Q: Which surface of the target, a heat-shock protein from Gammaproteobacteria, does this 74-residue minibinder cover?

Target: MISYFGPVWAGGQQVDLSHLEPFTLIIQSEKVGKPLRASVTFTNHCFSAKYGEIPHPDGDAVLWDGSKMRTFCPTRYGLSHNLPDVIRSLPDKKVILAAHETTWIYTLTIENPSGPYHLFLTVKRSPKEKRNWQDIDVIVESAYPETRNAPTTTGSWRPFVLVCGEAYLSNPKKPKKRRR

Starting binder: EFEPISKEELIEILKEKGLNFSFQQSMSIFKDKDGRYLLFFSIRDKEDPNKVYAYEKEFKSRKEVEEFLRKFLK

Backbone model:
């Protein structure tokens, strides 16, 4: 069986990424009037850093985001073990739009003993061909500890469940660029 | 018997290919004493982010690796 990320070699071994396999999260949406099946996926930004920001050891895999190289990041990888539980807790939380590179995506910050942990999320209606078994896509575009300025945000904090219901109804306020 | 190639050799191989892969997730390259290469290579589908193509493939030479990767640069 082929894993979602495929093999990733770091530190002389294949890295265990099984905690980041896609999963379904059930969102109870009052706005839509039914449970929503959210397909949760993660990007390699959840366990990697931009190439050149940290040392790239000999033998470590090169990871890619479009034309940009990335290096396996042990710190992000370690923190990522908590991501599935954090994502499962999102129905009890609020999110806010933040500037992320060239677009606006939802963000929230989790307070960990090691410091703030920033998540960046895309929430959108699933493509037509997948609607028999899922309703919306929730993509964890990146997750990393705070090392610099807080994200620039706009608007107000919104319940994650409400954001999901709006995505299901296919009426977002503005189109969003998808980042991979 | 396979050992990782050096970071320098990896960068040389990647420069040869132009480094502009869309939706790629990972690549690791190993080399043995006989000059054979073992490539682990995965790439996310451009249209379906839940679909990943994974390759584990042995090549007889560096040139064959470069030819294989060229298919993804178009």
């Amino acid at each position: 069986m082929i894993s979602y990320f495929g093999p990733v070699w770091a530190g002389g071994q294949q890295v265990d990424l099984s905690h980041l396999e896609p999963f379904t999260l059930i969102i109870q949406s009052e706005k839509v009037g039914k449970p929503l099946r959210a397909s949760v996926t993660f990007t390699n930004h959840c366990f990697s850093a931009k190439y050149g920001e940290i040392p790239h050891p000999d033998g470590d895999a090169v990871l890619w985001d479009g034309s940009k190289m990335r290096t396996f990041c042990p710190t992000r990888y370690g923190l990522s073990h908590n991501l599935p539980d954090v994502i499962r807790s999102l129905p009890d939380k609020k999110v806010i739009l933040a500037a992320h590179e060239t677009t606006w995506i939802y963000t929230l910050t989790i307070e960990n003993p090691s410091g703030p942990y920033h998540l960046f999320l895309t929430v959108k209606r699933s493509p037509k061909e997948k609607r028999n078994w899922q309703d919306i896509d929730v993509i964890v575009e990146s997750a990393y500890p705070e090392t610099r300025n807080a994200p620039t945000t706009t608007g107000s904090w919104r319940p994650f469940v409400l954001v999901c219901g709006e995505a299901y109804l296919s009426n977002p306020k503005k189109p969003k660029k998808r980042r991979r | 018997e396979f050992e990782p190639i050096s970071k320098e050799e990896l960068i040389e191989i990647l420069k040869e290919k132009g480094l502009n892969f869309s939706f790629q997730q990972s690549m690791s390259i190993f080399k043995d004493k006989d000059g054979r290469y073992l490539l682990f290579f995965s790439i996310r589908d451009k249209e379906d982010p839940n679909k990943v193509y994974a390759y584990e493939k042995e090549f007889k030479s560096r040139k064959e690796v470069e030819e294989f990767l060229r298919k993804f640069l178009k």

A: Mainly two stretches of loop. One includes target Ile2, Tyr4, Pro7 and Trp9 and faces the binder's strands. The other, around target Asp58, Val62 and Trp64, meets its first helix and first strand. All structures and outcomes here come from computation, not experiment. Each candidate is made from the best design so far, called the baseline.

Q: Is a candidate with aspartate in place of Asn20, valine in place of Ser26 and glutamine in place of Ser28 predicted to improve on the start?

A: No, it is a step backward, with no reliable pose. Originally, binder Asn20 touches target Ser67, Ser26 hydrogen-bonds to the backbone of target Pro7, and Ser28 lies against target Trp9 and Ala61. Valine cannot make that side-chain bond, but any of the changes could be responsible.

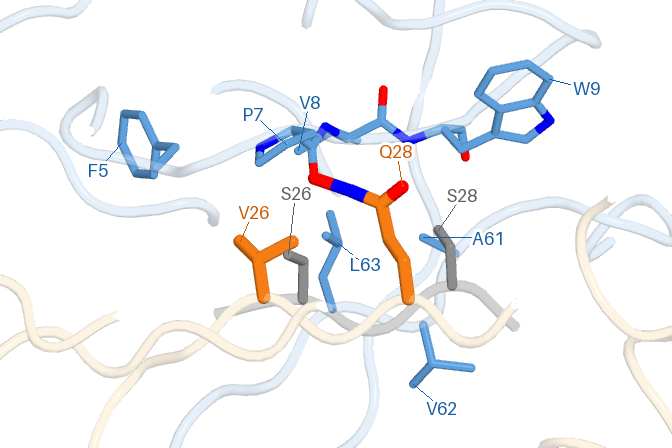
Glutamine in place of Ser28 and valine in place of Ser26, old side chains gray and new orange, with target residues including Pro7, Trp9 and Ala61 in blue. Only one of the repeated predictions is pictured each time, with dashes for its possible hydrogen bonds; the text counts only contacts that most of the models share.

Q: Briefly, tyrosine in place of Phe21 and binding?

A: Impairs it, by prediction. Phe21 only grazes target Trp64, Gly66 and Ser67, and the candidate's placement is too uncertain to explain why an added hydroxyl hurts.

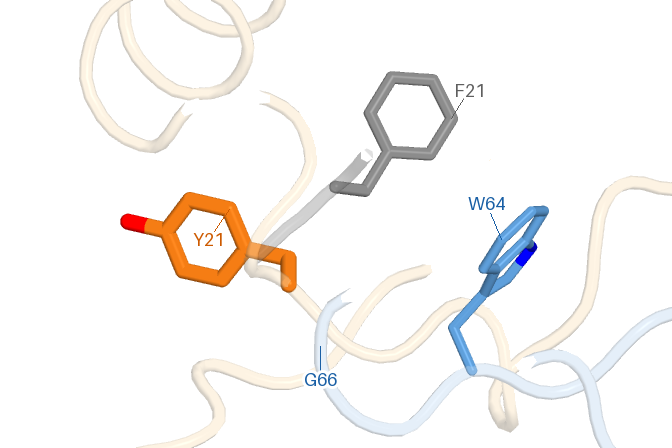
Tyrosine in place of Phe21, laid onto the earlier pose beside target Trp64 and Gly66.

Q: Does aspartate in place of Ser42 reduce the binder's hold?

A: Yes, the predicted hold is reduced, and no dependable pose emerges. Ser42 hydrogen-bonds to the backbone of target Phe5. Aspartate may fail there because it brings a charge and lacks serine's hydrogen-bond donor.

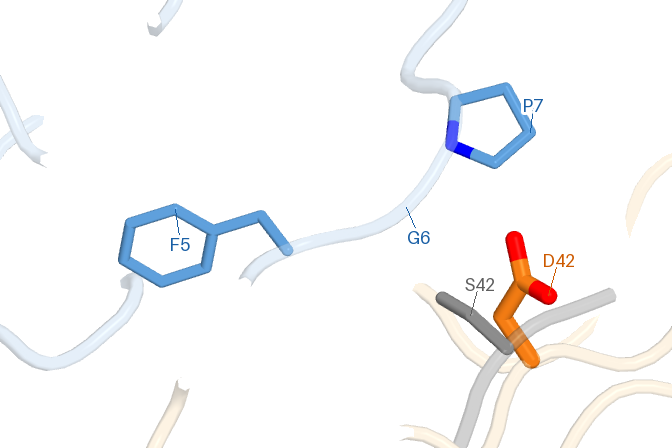
Aspartate in place of Ser42, laid onto the earlier pose beside target Phe5, Gly6 and Pro7.

Q: Do glutamine in place of Glu1, glutamine in place of Lys15 and tryptophan in place of Phe40 improve on the baseline?

A: Yes, a predicted improvement, and all three carry forward. Positions 1 and 15 make no lasting contact before or after. Trp40 keeps phenylalanine's contacts with target Pro7 and Trp9 and also reaches Gln14, while binder Ser28 eases off target Trp9. The larger ring plausibly helps, though its effect is not isolated.

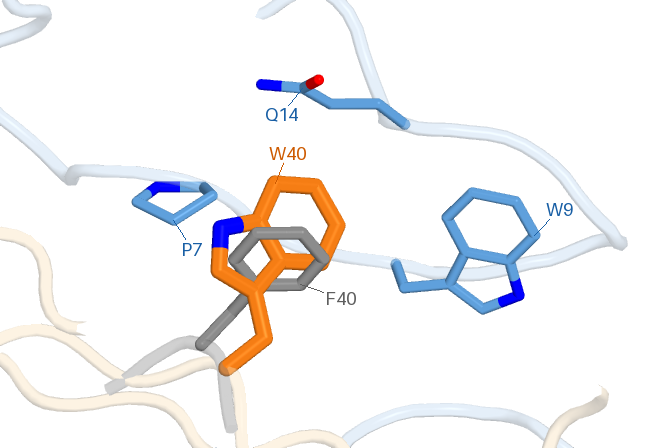
Tryptophan in place of Phe40, with target Pro7, Trp9 and Gln14.

Q: Isoleucine in place of Ser28: what happens to binding?

A: It is predicted to weaken. Isoleucine presses against target Trp9 and Ala61, which serine only brushes, but binder Met27 loses target Trp64. Bulk here may shift the strand.

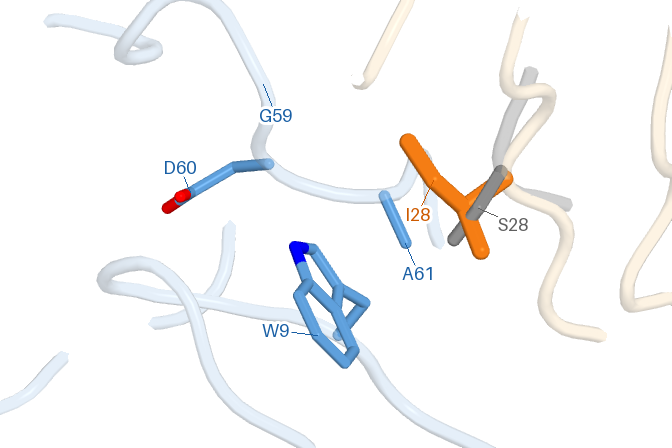
Isoleucine in place of Ser28, with target Trp9, Gly59, Asp60 and Ala61.

Q: Do leucine in place of Pro4, alanine in place of Leu14 and isoleucine in place of Ser26 loosen the hold?

A: Yes, the modelled hold drops sharply, leaving no trustworthy pose. In the baseline, Pro4 meets target Trp9 and Gly59, Leu14 covers target Val62 and Trp64, and Ser26 bonds to target Pro7. Lost packing and a lost hydroxyl could both contribute.

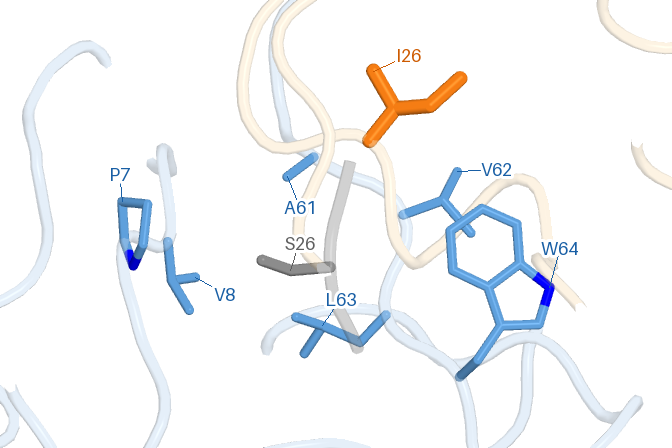
Isoleucine in place of Ser26, laid onto the earlier pose near target Pro7, Val8 and Leu63.

Q: Is phenylalanine in place of Met27 predicted to be an improvement?

A: No, a step backward. Either residue pairs with target Val62 through the backbone and touches Trp64. Binder Phe21 gains a backbone bond to target Gly66, and binder Asn50 reaches target Tyr4, but binder Leu14 loses target Trp64. The rigid ring may crowd that patch.

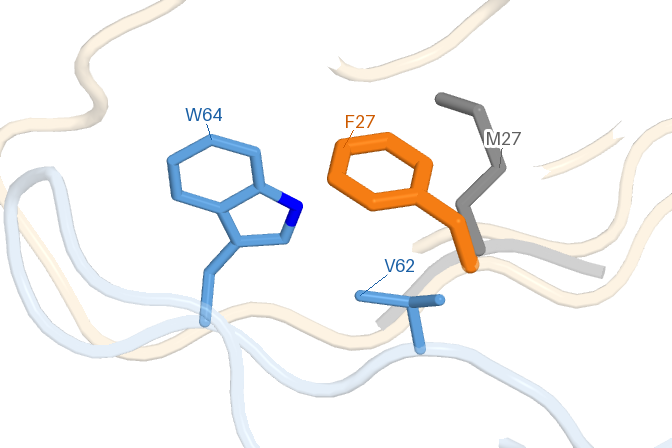
Phenylalanine in place of Met27, with target Val62 and Trp64.

Q: What do isoleucine in place of Leu10, phenylalanine in place of Leu14 and isoleucine in place of Ser28 do to binding?

A: They greatly impair predicted binding, and the binder cannot be placed with confidence. Both leucines rest on target Val62, with Leu14 also on target Trp64. Ile28 is already unfavorable alone, and reshaping the helix face probably adds to the harm.

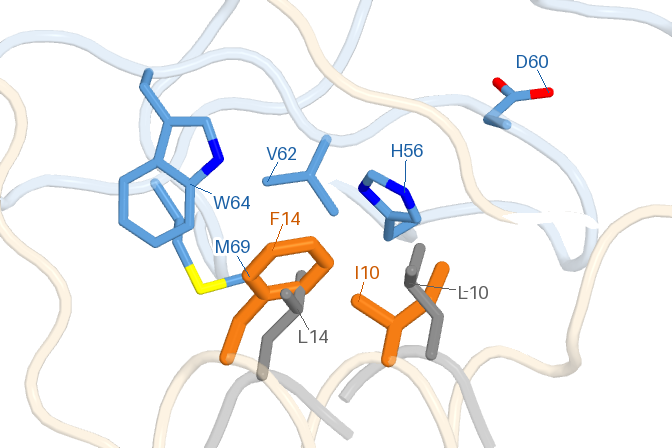
Isoleucine in place of Leu10 and phenylalanine in place of Leu14, near target Val62, Trp64 and Met69.

Q: Is the hold reduced by alanine in place of Ser6, glutamine in place of Ile11 and tyrosine in place of Ala54?

A: Yes, the computed hold is reduced. Position 6 skims target Asp58 either way. Position 11 trades packing against target Tyr51 and Met69 for a hydrogen bond to that tyrosine, while Tyr54 leans more fully on target Pro7. Binder Gln24 and Ser28 also gain contacts. The lost nonpolar packing may outweigh these gains, but the changes cannot be separated.

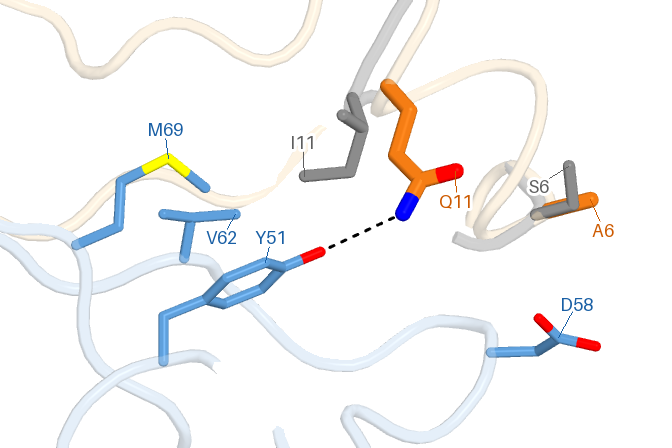
Glutamine in place of Ile11 and alanine in place of Ser6, near target Tyr51, Asp58 and Met69.

Q: Does alanine in place of Met27 improve on the baseline?

A: Yes, it is predicted to, and it is kept. The backbone bond to target Val62 and the contact with Trp64 survive. Binder Leu10 gains target Ala61, Ser28 bonds to the backbone of target Trp9, and Ser26 swaps its bond to target Pro7 for contact with target Leu63. A smaller side chain may let the strand settle closer.

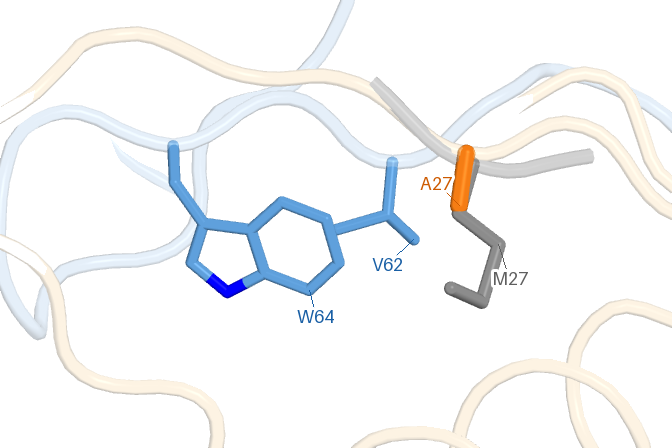
Alanine in place of Met27, with target Val62 and Trp64.

Q: Briefly, serine in place of Lys7 and binding?

A: Impairs it severely, in the prediction. Serine keeps the backbone bond to target Asp58 and adds a side-chain bond, but loses lysine's packing along target His56 and Asp58. Contacts shift elsewhere too. Lysine's length, and perhaps its positive charge beside aspartate, seems to matter more than the added bond.

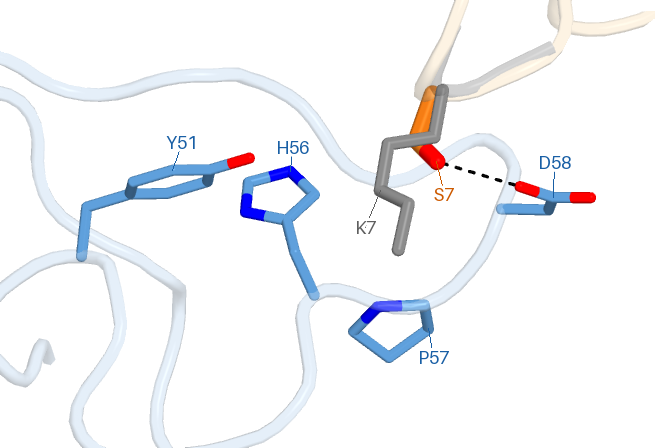
Serine in place of Lys7, with target Tyr51, His56, Pro57 and Asp58.

Q: Does methionine in place of Gln24 reduce the hold?

A: No, the predicted hold becomes much firmer, making this the baseline. Gln24 touches target Thr43 and Asn44, bonding to the latter's backbone, whereas methionine lies on target Trp64. A flexible nonpolar chain against that ring is a likely benefit. Among other shifts, binder Ser26 regains its bond to target Pro7, and binder Gln15 and Ala54 reach target Met69 and Ile2, respectively.

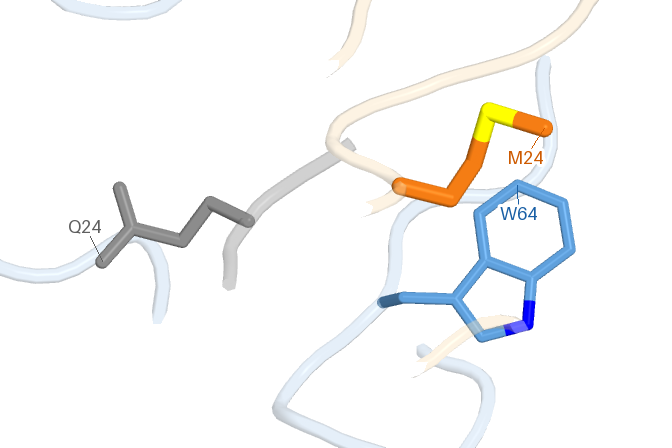
Methionine in place of Gln24 beside target Trp64, with the old binder laid onto the new pose.

Q: Are tyrosine in place of Trp40, glutamine in place of Arg44 and isoleucine in place of Val52 a predicted improvement?

A: No, a large step backward. Tyr40 keeps target Pro7 but loses Trp9 and Gln14. Gln44 gives up arginine's packing on target Tyr4 and the bond to its backbone. Position 52 moves from target Ile2 to Tyr4 and Phe5. The losses at 40 and 44 are plausible causes, though neither is isolated.

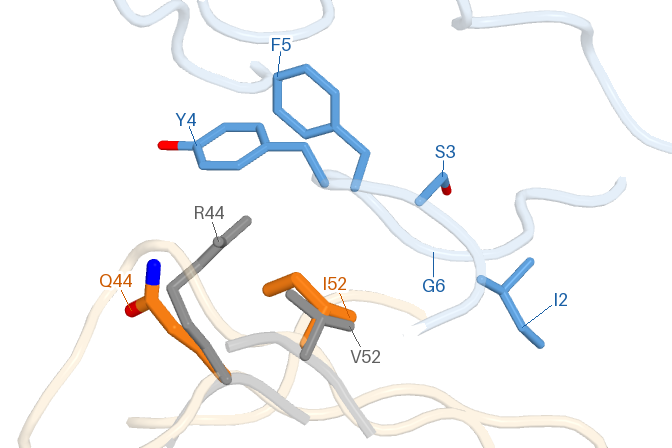
Isoleucine in place of Val52 and glutamine in place of Arg44, near target Ile2, Tyr4 and Phe5.

Q: Glutamate in place of Leu14: what happens to binding?

A: It is expected to suffer badly, and no convincing pose remains. Leucine covers target Val62 and Trp64, where burying a charge is probably costly.

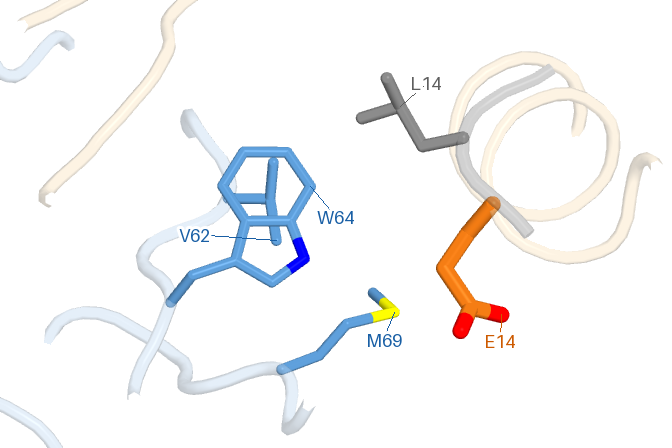
Glutamate in place of Leu14, with target Val62, Trp64 and Met69.

Q: Does glutamate in place of Phe21 loosen the hold?

A: Yes, the modelled hold weakens. In this baseline Phe21 rests on target Trp64, while glutamate finds no stable partner, suggesting that the contact between rings is useful.

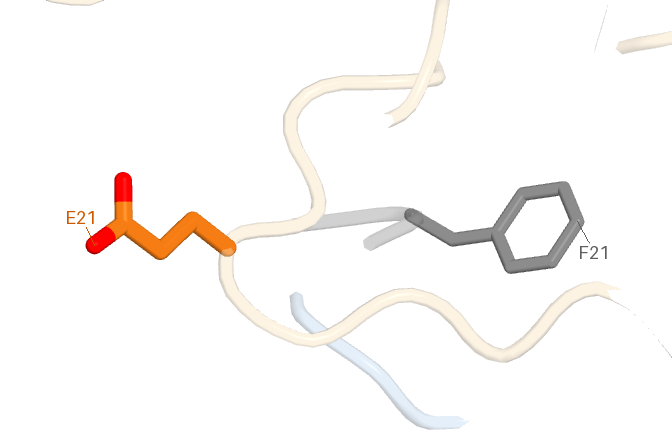
Glutamate in place of Phe21, with the old binder laid onto the new pose and no target residue close enough to draw.

Q: Do asparagine in place of Ser6, valine in place of Met24 and valine in place of Ala27 improve on the baseline?

A: No, they are predicted to be roughly equal, so the baseline stays. Position 6 still only skims target Asp58, and Val24 retains target Trp64. Val27 loses that ring but keeps its backbone bond to target Val62. Another nonpolar residue apparently serves at 24, at least in this combination.

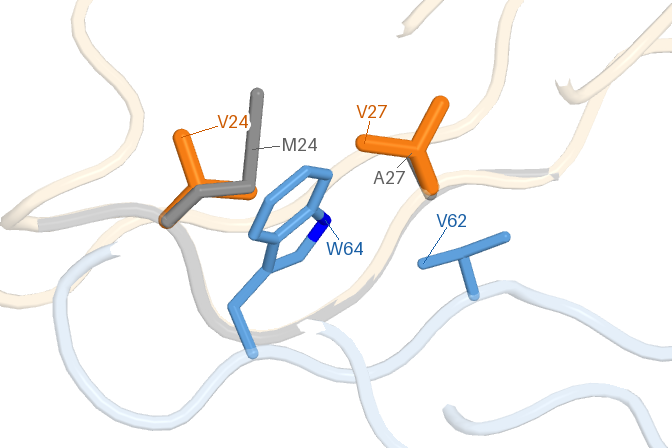
Valine in place of both Ala27 and Met24, with target Val62 and Trp64.

Q: Briefly, aspartate in place of Glu12 and binding?

A: No appreciable predicted effect, and it is not kept. Neither residue steadily touches the target, although binder Ala54 loses target Ile2.

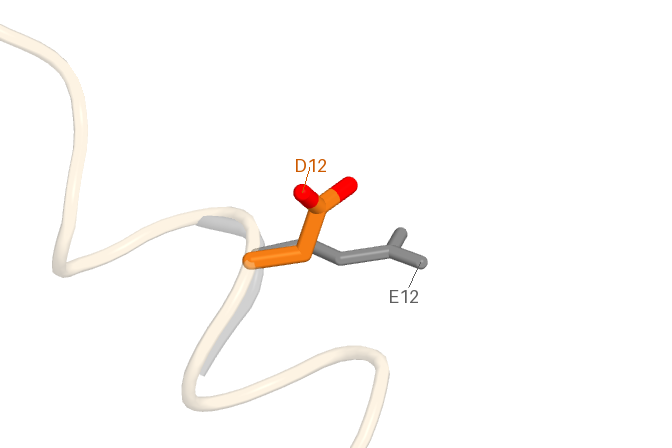
Aspartate in place of Glu12, with no target residue close enough to draw.

Q: Which design comes out best overall?

A: The one with glutamine in place of both Glu1 and Lys15, methionine in place of Gln24, alanine in place of Met27 and tryptophan in place of Phe40. Its predicted binding is far better than the start's, and its interface is confidently modelled.

Final binder: QFEPISKEELIEILQEKGLNFSFMQSASIFKDKDGRYLLWFSIRDKEDPNKVYAYEKEFKSRKEVEEFLRKFLK

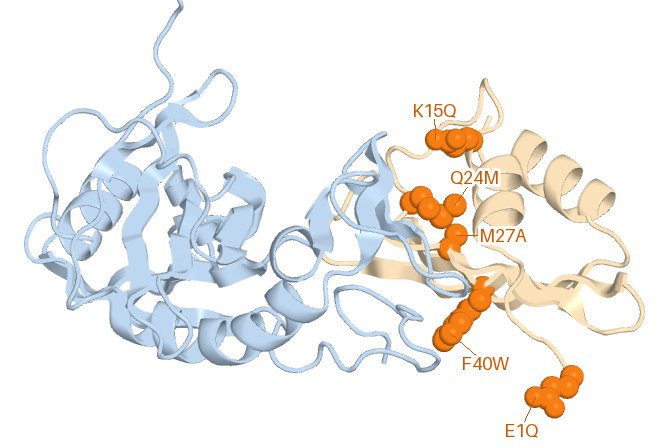
The final complex, target pale blue and binder pale orange, with side chains that differ from the start as orange spheres.

Q: What does this target want from a binder?

A: The predictions favor nonpolar cover for target Val62 and Trp64, supplied by binder Leu10, Leu14, Phe21 and Met24, with Ile11 on target Tyr51 and Met69. Binder positions 25 and 27 pair with the target's backbone, and a small side chain suits 27. They also favor a long lysine at 7 beside target His56 and Asp58. On the other loop, the favored design sets a broad tryptophan at 40 against target Pro7, Trp9 and Gln14, has Arg44 on target Tyr4, and keeps serines at 26, 28 and 42, although the evidence for 26, 40 and 44 comes from combined changes.

They disfavor negative charge at binder positions 14, 21 and 42, tyrosine at 21, phenylalanine at 27, isoleucine at 28, and trading the packing at 7 for a short side chain's hydrogen bond.